# Minibinder variants against a Pseudomonadaceae Fic family protein

A phenylalanine stood out from one helix of the target, a Fic family protein from Pseudomonadaceae, lying between a stretch of aliphatic side chains and a group of basic ones. An 86-residue minibinder covered this site with its first and third helices. All structures here were computational predictions, and all outcomes were calculated from their interfaces rather than measured.

Target sequence: MRRMTGEHATPELMAFTGRSNRSKFREQVLAPLLALGLVETTIPDKPTSSKQRYRLTAAGRALQAEQGAAQD

Starting binder and first lead: SMQAYANFLNPFVRMVELVIEIADARAEEDGAGGGDPALAQKRIDLHNRVLDSFKDVRATAFFVDAGNARAKKYYSFAKNIKNALQ

Predicted starting complex, target first:
């Protein structure tokens, strides 16, 4: 029997919903962040790689520096 | 004010960093064939951390000047990220 708590789904349900949301994650989360210029791929000459990795861009790191440098 | 915007950027960037960790966790999980419960749990834990981090994004966004178009744009993305991961 599957159960959901008010704060957490069961591991099986969360794994299941995670797979069903893969294209949504790519289209609604990653693609806009890439387009906004805050995130970039780390393997730029292989955009279709199934092992593609991501990182903050210089612009994304500049946002971090703005907050971190506010005290200086 | 600029201080309110800086206070908002901290949790916003943290949320973006957690999303990157989710993308990496998904790639690791997929590379292992998608059946490894430890990798699935890692992704789920990160998922919950993103949902929790949005609470800080929302709280700090409340104090940012309503005319700050960048903050509105980033907040909209943060809300979309939270909704996409629920």
């Amino acid at each position: 029997m599957r159960r959901m708590t008010g704060e957490h789904a069961t591991p099986e349900l969360m794994a299941f919903t995670g797979r069903s949301n893969r294209s949504k994650f790519r289209e609604q989360v990653l693609a806009p962040l890439l387009a906004l210029g805050l995130v970039e791929t780390t393997i730029p000459d292989k955009p279709t790689s199934s092992k593609q990795r991501y990182r903050l861009t210089a612009a994304g790191r500049a946002l971090q520096a703005e907050q971190g440098a506010a005290q200086d | 004010s600029m201080q309110a915007y800086a206070n908002f950027l901290n949790p916003f960037v943290r949320m973006v960093e957690l999303v990157i960790e989710i993308a990496d966790a998904r790639a690791e999980e997929d590379g292992a064939g998608g059946g490894d419960p430890a990798l699935a749990q890692k992704r789920i834990d990160l998922h919950n951390r993103v949902l929790d981090s949005f609470k800080d994004v929302r709280a700090t966004a409340f104090f940012v000047d309503a005319g700050n178009a960048r903050a509105k744009k980033y907040y909209s993305f943060a809300k979309n990220i939270k909704n996409a991961l629920q």

Every mutation was made in the binder.

## 1. I22K and A84M

I22, in helix 1, rested on target F25, while A84, in helix 3, grazed target K24, Q28 and V29. Together the mutations were predicted to diminish binding. No reliable pose emerged; a charge beside the aromatic ring may have been unfavorable, but neither mutation was tested alone.

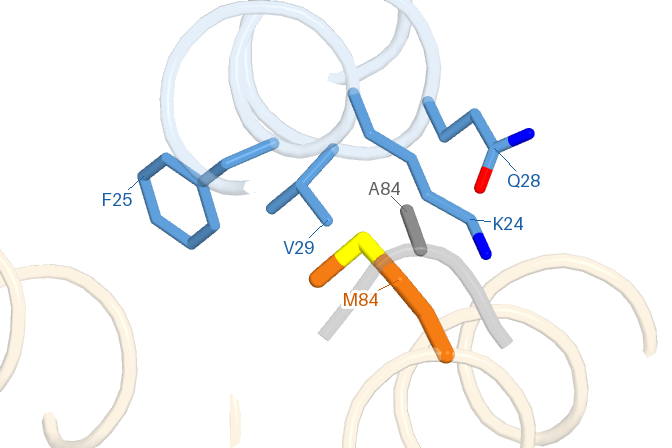
A84M, with the old side chain gray, the new one orange, and target K24, F25, Q28 and V29 blue. Throughout, dashed lines are the polar contacts of just the one model drawn; only those that persist from model to model count as bonds in the text.

## 2. I20A and F77W

I20, in helix 1, nestled among target V39, Y54, R55 and L56, and F77, in helix 3, met target P32 and L36. Predicted affinity was lower. The binder could not be placed with confidence. Alanine may have left a hollow, or tryptophan may have crowded the target helix.

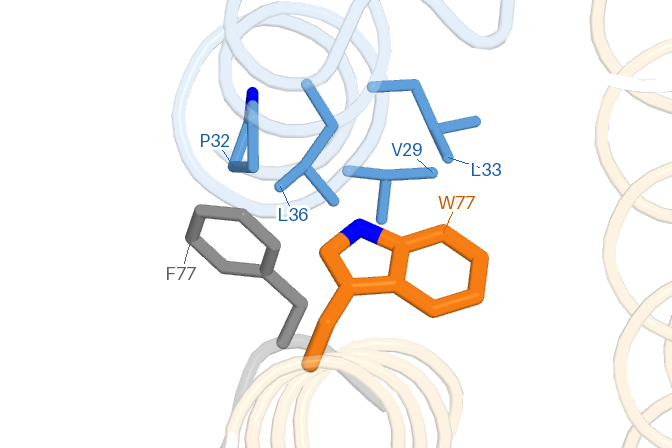
F77W beside target V29, P32, L33 and L36.

## 3. V19I

V19, in helix 1, lay against target F25, V29 and L33. By the model, the variant was less likely to bind. Its pose was uncertain, though the result suggested little room for an extra methyl group.

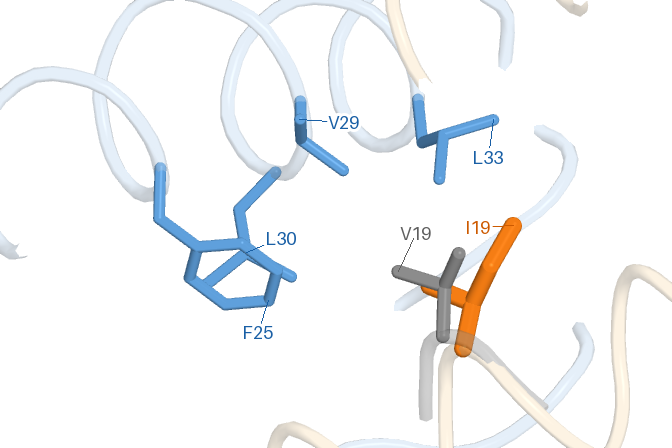
V19I laid onto the earlier pose, with target F25, V29, L30 and L33.

## 4. G31E and N80Q

Neither G31 in helix 1 nor N80 in helix 3 touched the target consistently. The pair was predicted to boost binding and became the current lead. Q80 brushed target Q28 and P32, while E31 found no steady partner. Both new residues favor helices more than those they replaced, which may have helped.

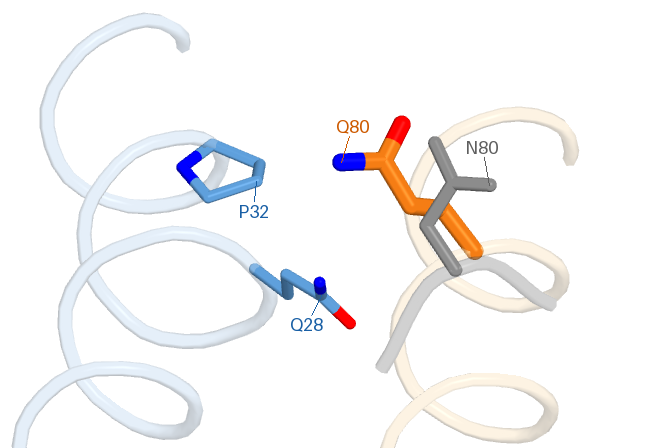
N80Q near target Q28 and P32.

## 5. E31R

This mutation reversed the charge of E31, which had no stable contact. The variant was inferior to the current lead by the score. R31 only skimmed target S50, and its positive charge plausibly suited the neighboring target K51 poorly.

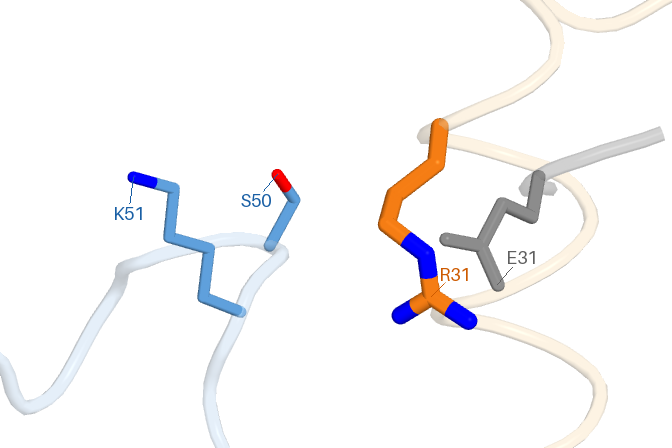
E31R with target S50 and K51.

## 6. A23M

A23, in helix 1, sat against target F25 and Y54. Methionine lowered predicted affinity. It touched both rings and target L30, and binder R26 gained contact with target R22. Despite the added contacts, the space probably fitted a small side chain better.

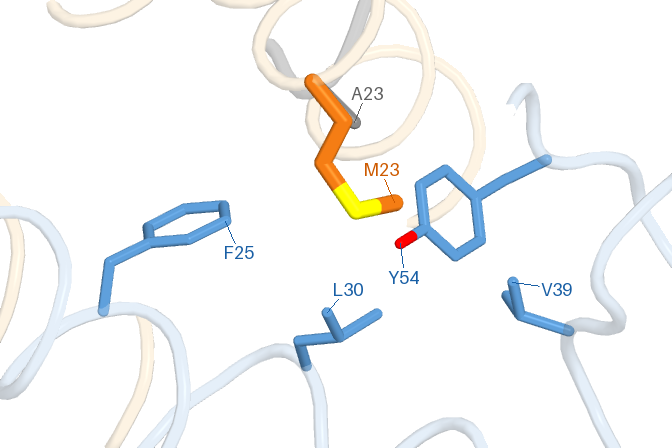
A23M among target F25, L30, V39 and Y54.

## 7. G35M and I44N

G35, in a loop, and I44, in helix 2, had no lasting target contacts. Predicted affinity was essentially unchanged, and the current lead stayed. Neither replacement engaged the target, which likely explained the indifference.

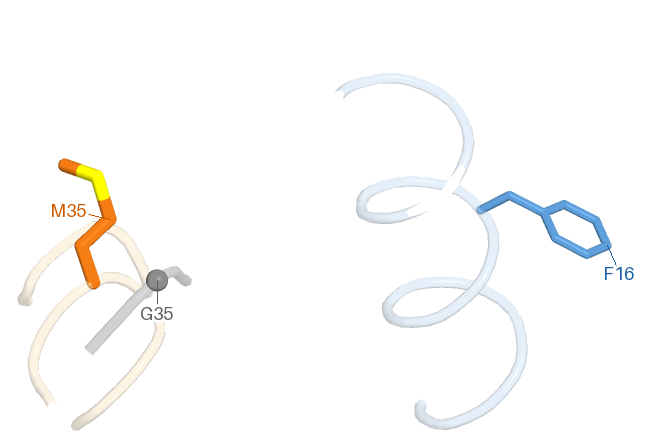
G35M shown with target F16.

## 8. D24N

D24, in helix 1, leaned on target R53 and formed a salt bridge with it. Predicted affinity was higher with asparagine, and this variant became the current lead. N24 stayed against target R53 and hydrogen-bonded to the backbone of target Y54. An amide can donate hydrogen bonds where a carboxylate cannot, and the new bond apparently outweighed the lost charge pair.

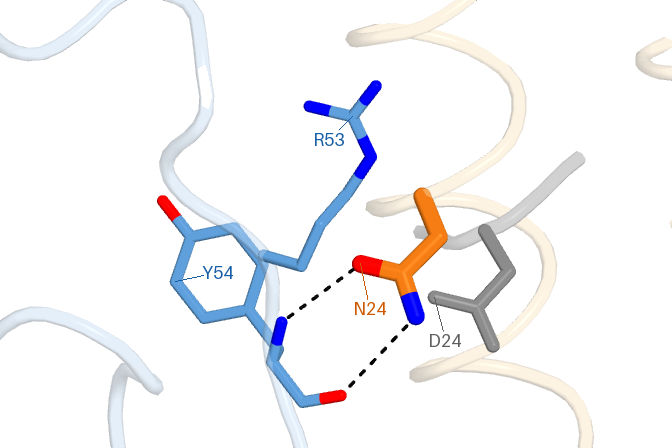
D24N beside target R53 and Y54.

## 9. V13L and I20W

V13, in helix 1, contacted target L63 and Q64, and I20 met target V39 and the Y54–L56 strand. The variant was far less likely to bind, by the model. No dependable pose was found. Tryptophan may have overfilled the space by the strand, although leucine could also have contributed.

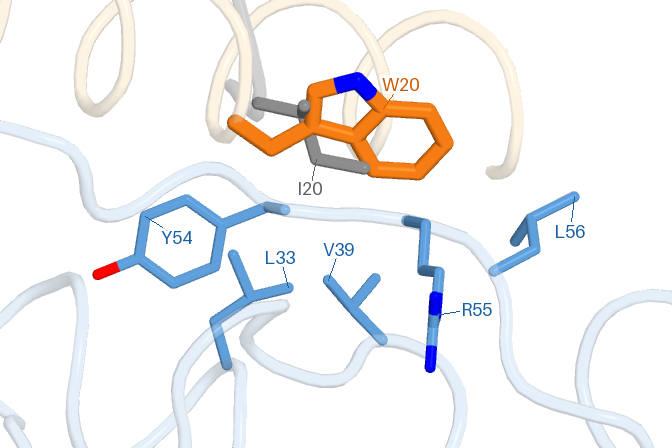
I20W with target L33, V39, Y54, R55 and L56.

## 10. D30E and Q80A

D30, in helix 1, made a salt bridge with target R22, and Q80 now hydrogen-bonded to the backbone of target Q28. Predicted binding held level, so neither mutation was kept. E30 preserved the bridge and A80 lost contact, suggesting that the acid's length was flexible and the hydrogen bond dispensable.

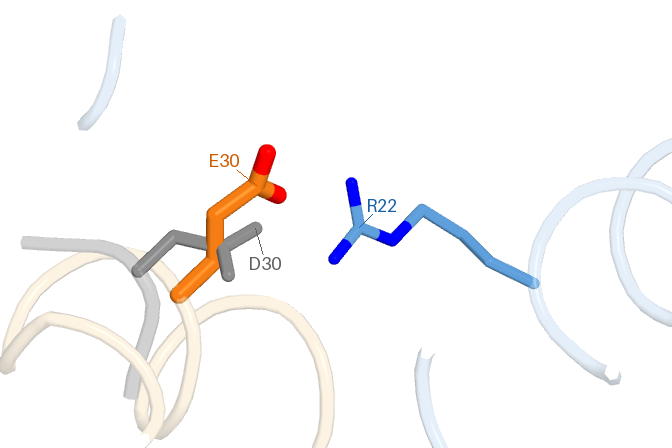
D30E facing target R22.

## 11. I81N and L85Y

Near the end of helix 3, I81 touched target V29 and L85 touched target F25. Predicted affinity fell sharply. Neither new residue held a contact, and the binder shifted, parting its E17, I20 and K73 from target L56, Y54 and L36, respectively. New contacts with target Q67 and G18 evidently did not compensate. The more polar pair probably removed a hydrophobic anchor.

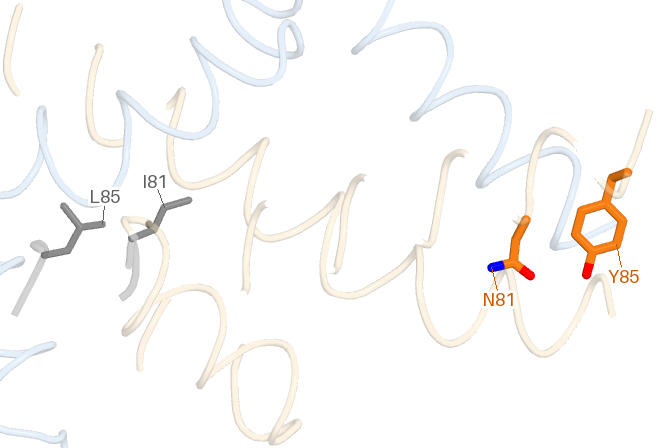
L85Y and I81N, with the old binder laid onto the new pose.

## 12. I22L and F77V

I22 lay on target F25, while F77 spanned target V29, P32, L33 and L36. Superior by the score, the variant became the current lead. L22 remained on target F25, and V77 retained target P32 and L36. Binder R26 gained a hydrogen bond to target N21 and moved clear of the like-charged target R22. Binder Y74 and I81 reached target L36 and L33, respectively, while binder V19 left target F25 and V29. The helices may have settled more comfortably, but the credit could not be divided between the mutations.

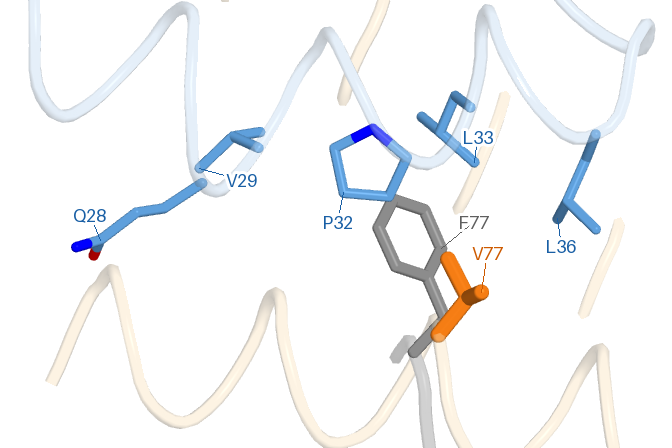
F77V against target Q28, V29, P32, L33 and L36.

## 13. E28D

E28, in helix 1, made glancing contact with target R53. The variant was about as likely to bind, by the model, and was not carried forward. D28 formed a salt bridge with that arginine, perhaps too exposed to water to add much.

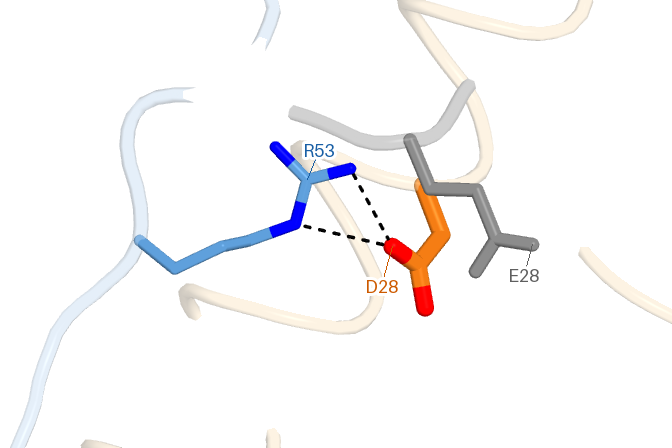
E28D next to target R53.

## 14. R70K and L85W

In helix 3, R70 formed a salt bridge with target E66, and L85 covered target F25 and V29. These mutations were predicted to diminish binding. K70 kept the bridge, but W85 lost target F25 and binder R26 lost its bond to target N21. Although contacts appeared elsewhere, including a bridge from binder D30 to target R19, the bulky indole may have fitted poorly.

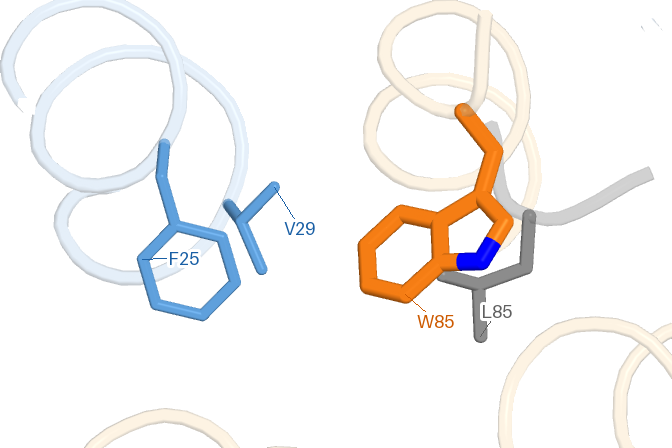
L85W with target F25 and V29.

## 15. F12G and R26E

In helix 1, F12 touched target L38, while R26 bonded to target N21 and lay along target F25. Predicted affinity dropped. G12 made no steady contact, E26 moved against target R22, and the pose shifted, separating binder V13 from target L63 and breaking binder E17's bond to target Q64. Glycine may have loosened the helix, though the arginine's lost contacts could also have mattered.

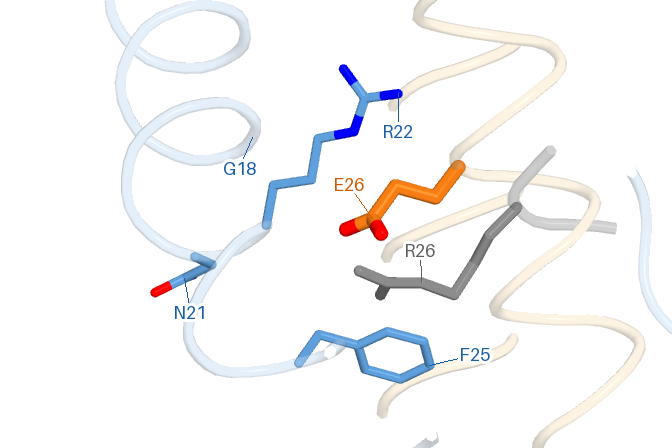
R26E near target G18, N21, R22 and F25.

## 16. R26I

Here R26, with its contacts to target N21 and F25, was mutated alone. The score was about the same, and the current lead stood. I26 rested on target T17, R22 and F25, so nonpolar packing seemingly made up for the hydrogen bond.

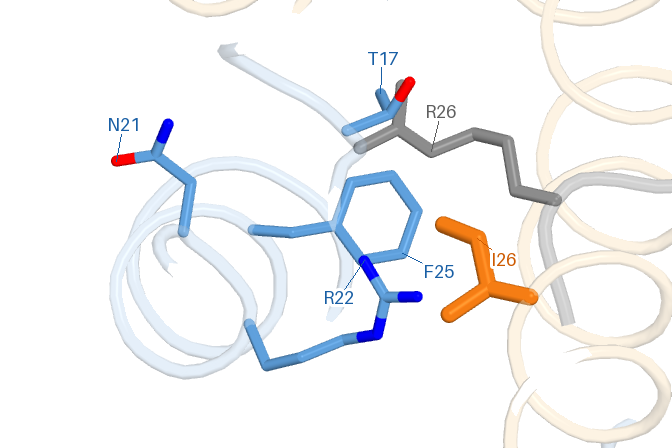
R26I among target T17, N21, R22 and F25.

## 17. N10Y

N10, early in helix 1, touched target Q67. Tyrosine was predicted to leave binding much as it was and was not retained. Y10 met the same glutamine, and binder L9 reached target E66. This polar edge probably offered a ring little to bury against.

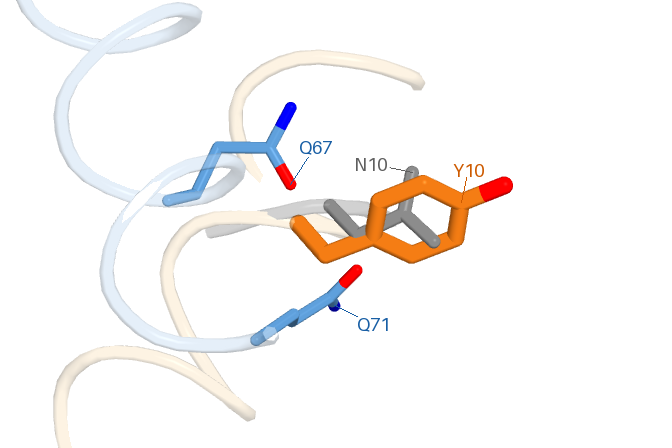
N10Y beside target Q67 and Q71.

## 18. A23F and E31W

A23 was tucked against target F25, L30 and Y54, and E31 by now formed salt bridges with target K51 and R53. The variant was far inferior by the score. F23 kept the same neighbors, while W31 merely rested on target K51. Binder I20 and N24 lost their contacts with target Y54, and binder A27 left target R53. The phenyl ring may have wedged the helix off the strand, compounding the loss of both bridges.

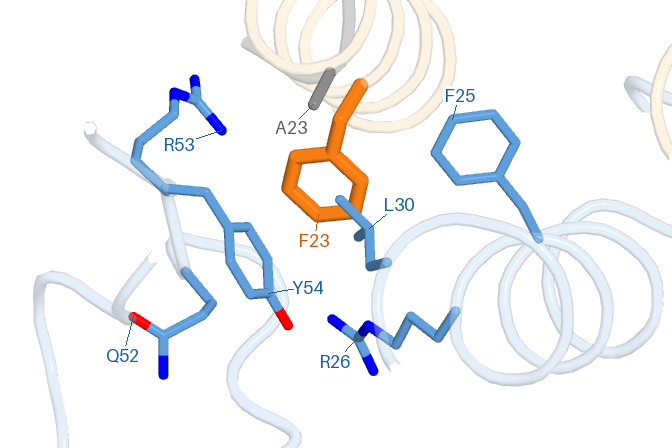
A23F with target F25, R26, L30, Q52, R53 and Y54.

## The final design and what the predictions favored

The best design came from trial 12 and carried I22L, D24N, G31E, F77V and N80Q. Its predicted affinity was far higher than that of the start, and its interface was modelled with confidence.

Final sequence: SMQAYANFLNPFVRMVELVIELANARAEEDEAGGGDPALAQKRIDLHNRVLDSFKDVRATAFFVDAGNARAKKYYSVAKQIKNALQ

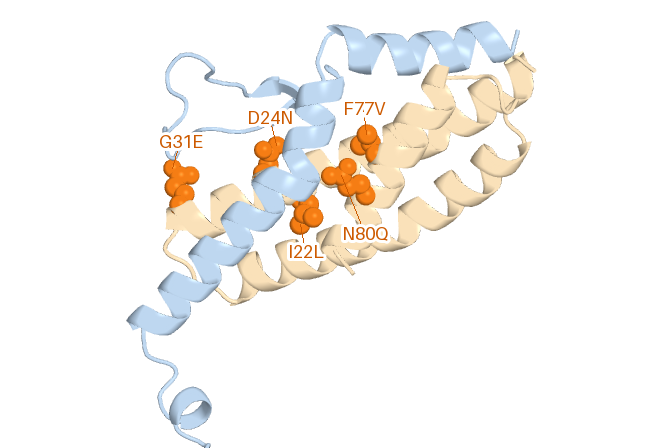
The final complex, with the target pale blue, the binder pale orange, and side chains that differ from the start as orange spheres.

The predictions favored a core of modestly sized aliphatic side chains. On binder helix 1, that meant V19 on target L33, I20 against the target's Y54–L56 strand, L22 on target F25, and a small A23 between target F25 and Y54. On helix 3, binder V77, I81 and L85 covered the target's hydrophobic surface from L36 to F25. Binder F12 and V13 extended the packing to target L38 and L63, though neither was tested alone.

Around that core, the model preferred an amide at binder position 24 for the backbone of target Y54, with acids at binder positions 30 and 31 facing target R22, K51 and R53. Binder positions 10, 26 and 28 tolerated the single replacements tried.

The clearest things to avoid in the binder were added bulk at 19 or 23 and a positive charge at 31. Paired mutations also argued, less directly, against resizing I20, charging position 22, placing tryptophan at 77 or 85, or making 81 and 85 more polar.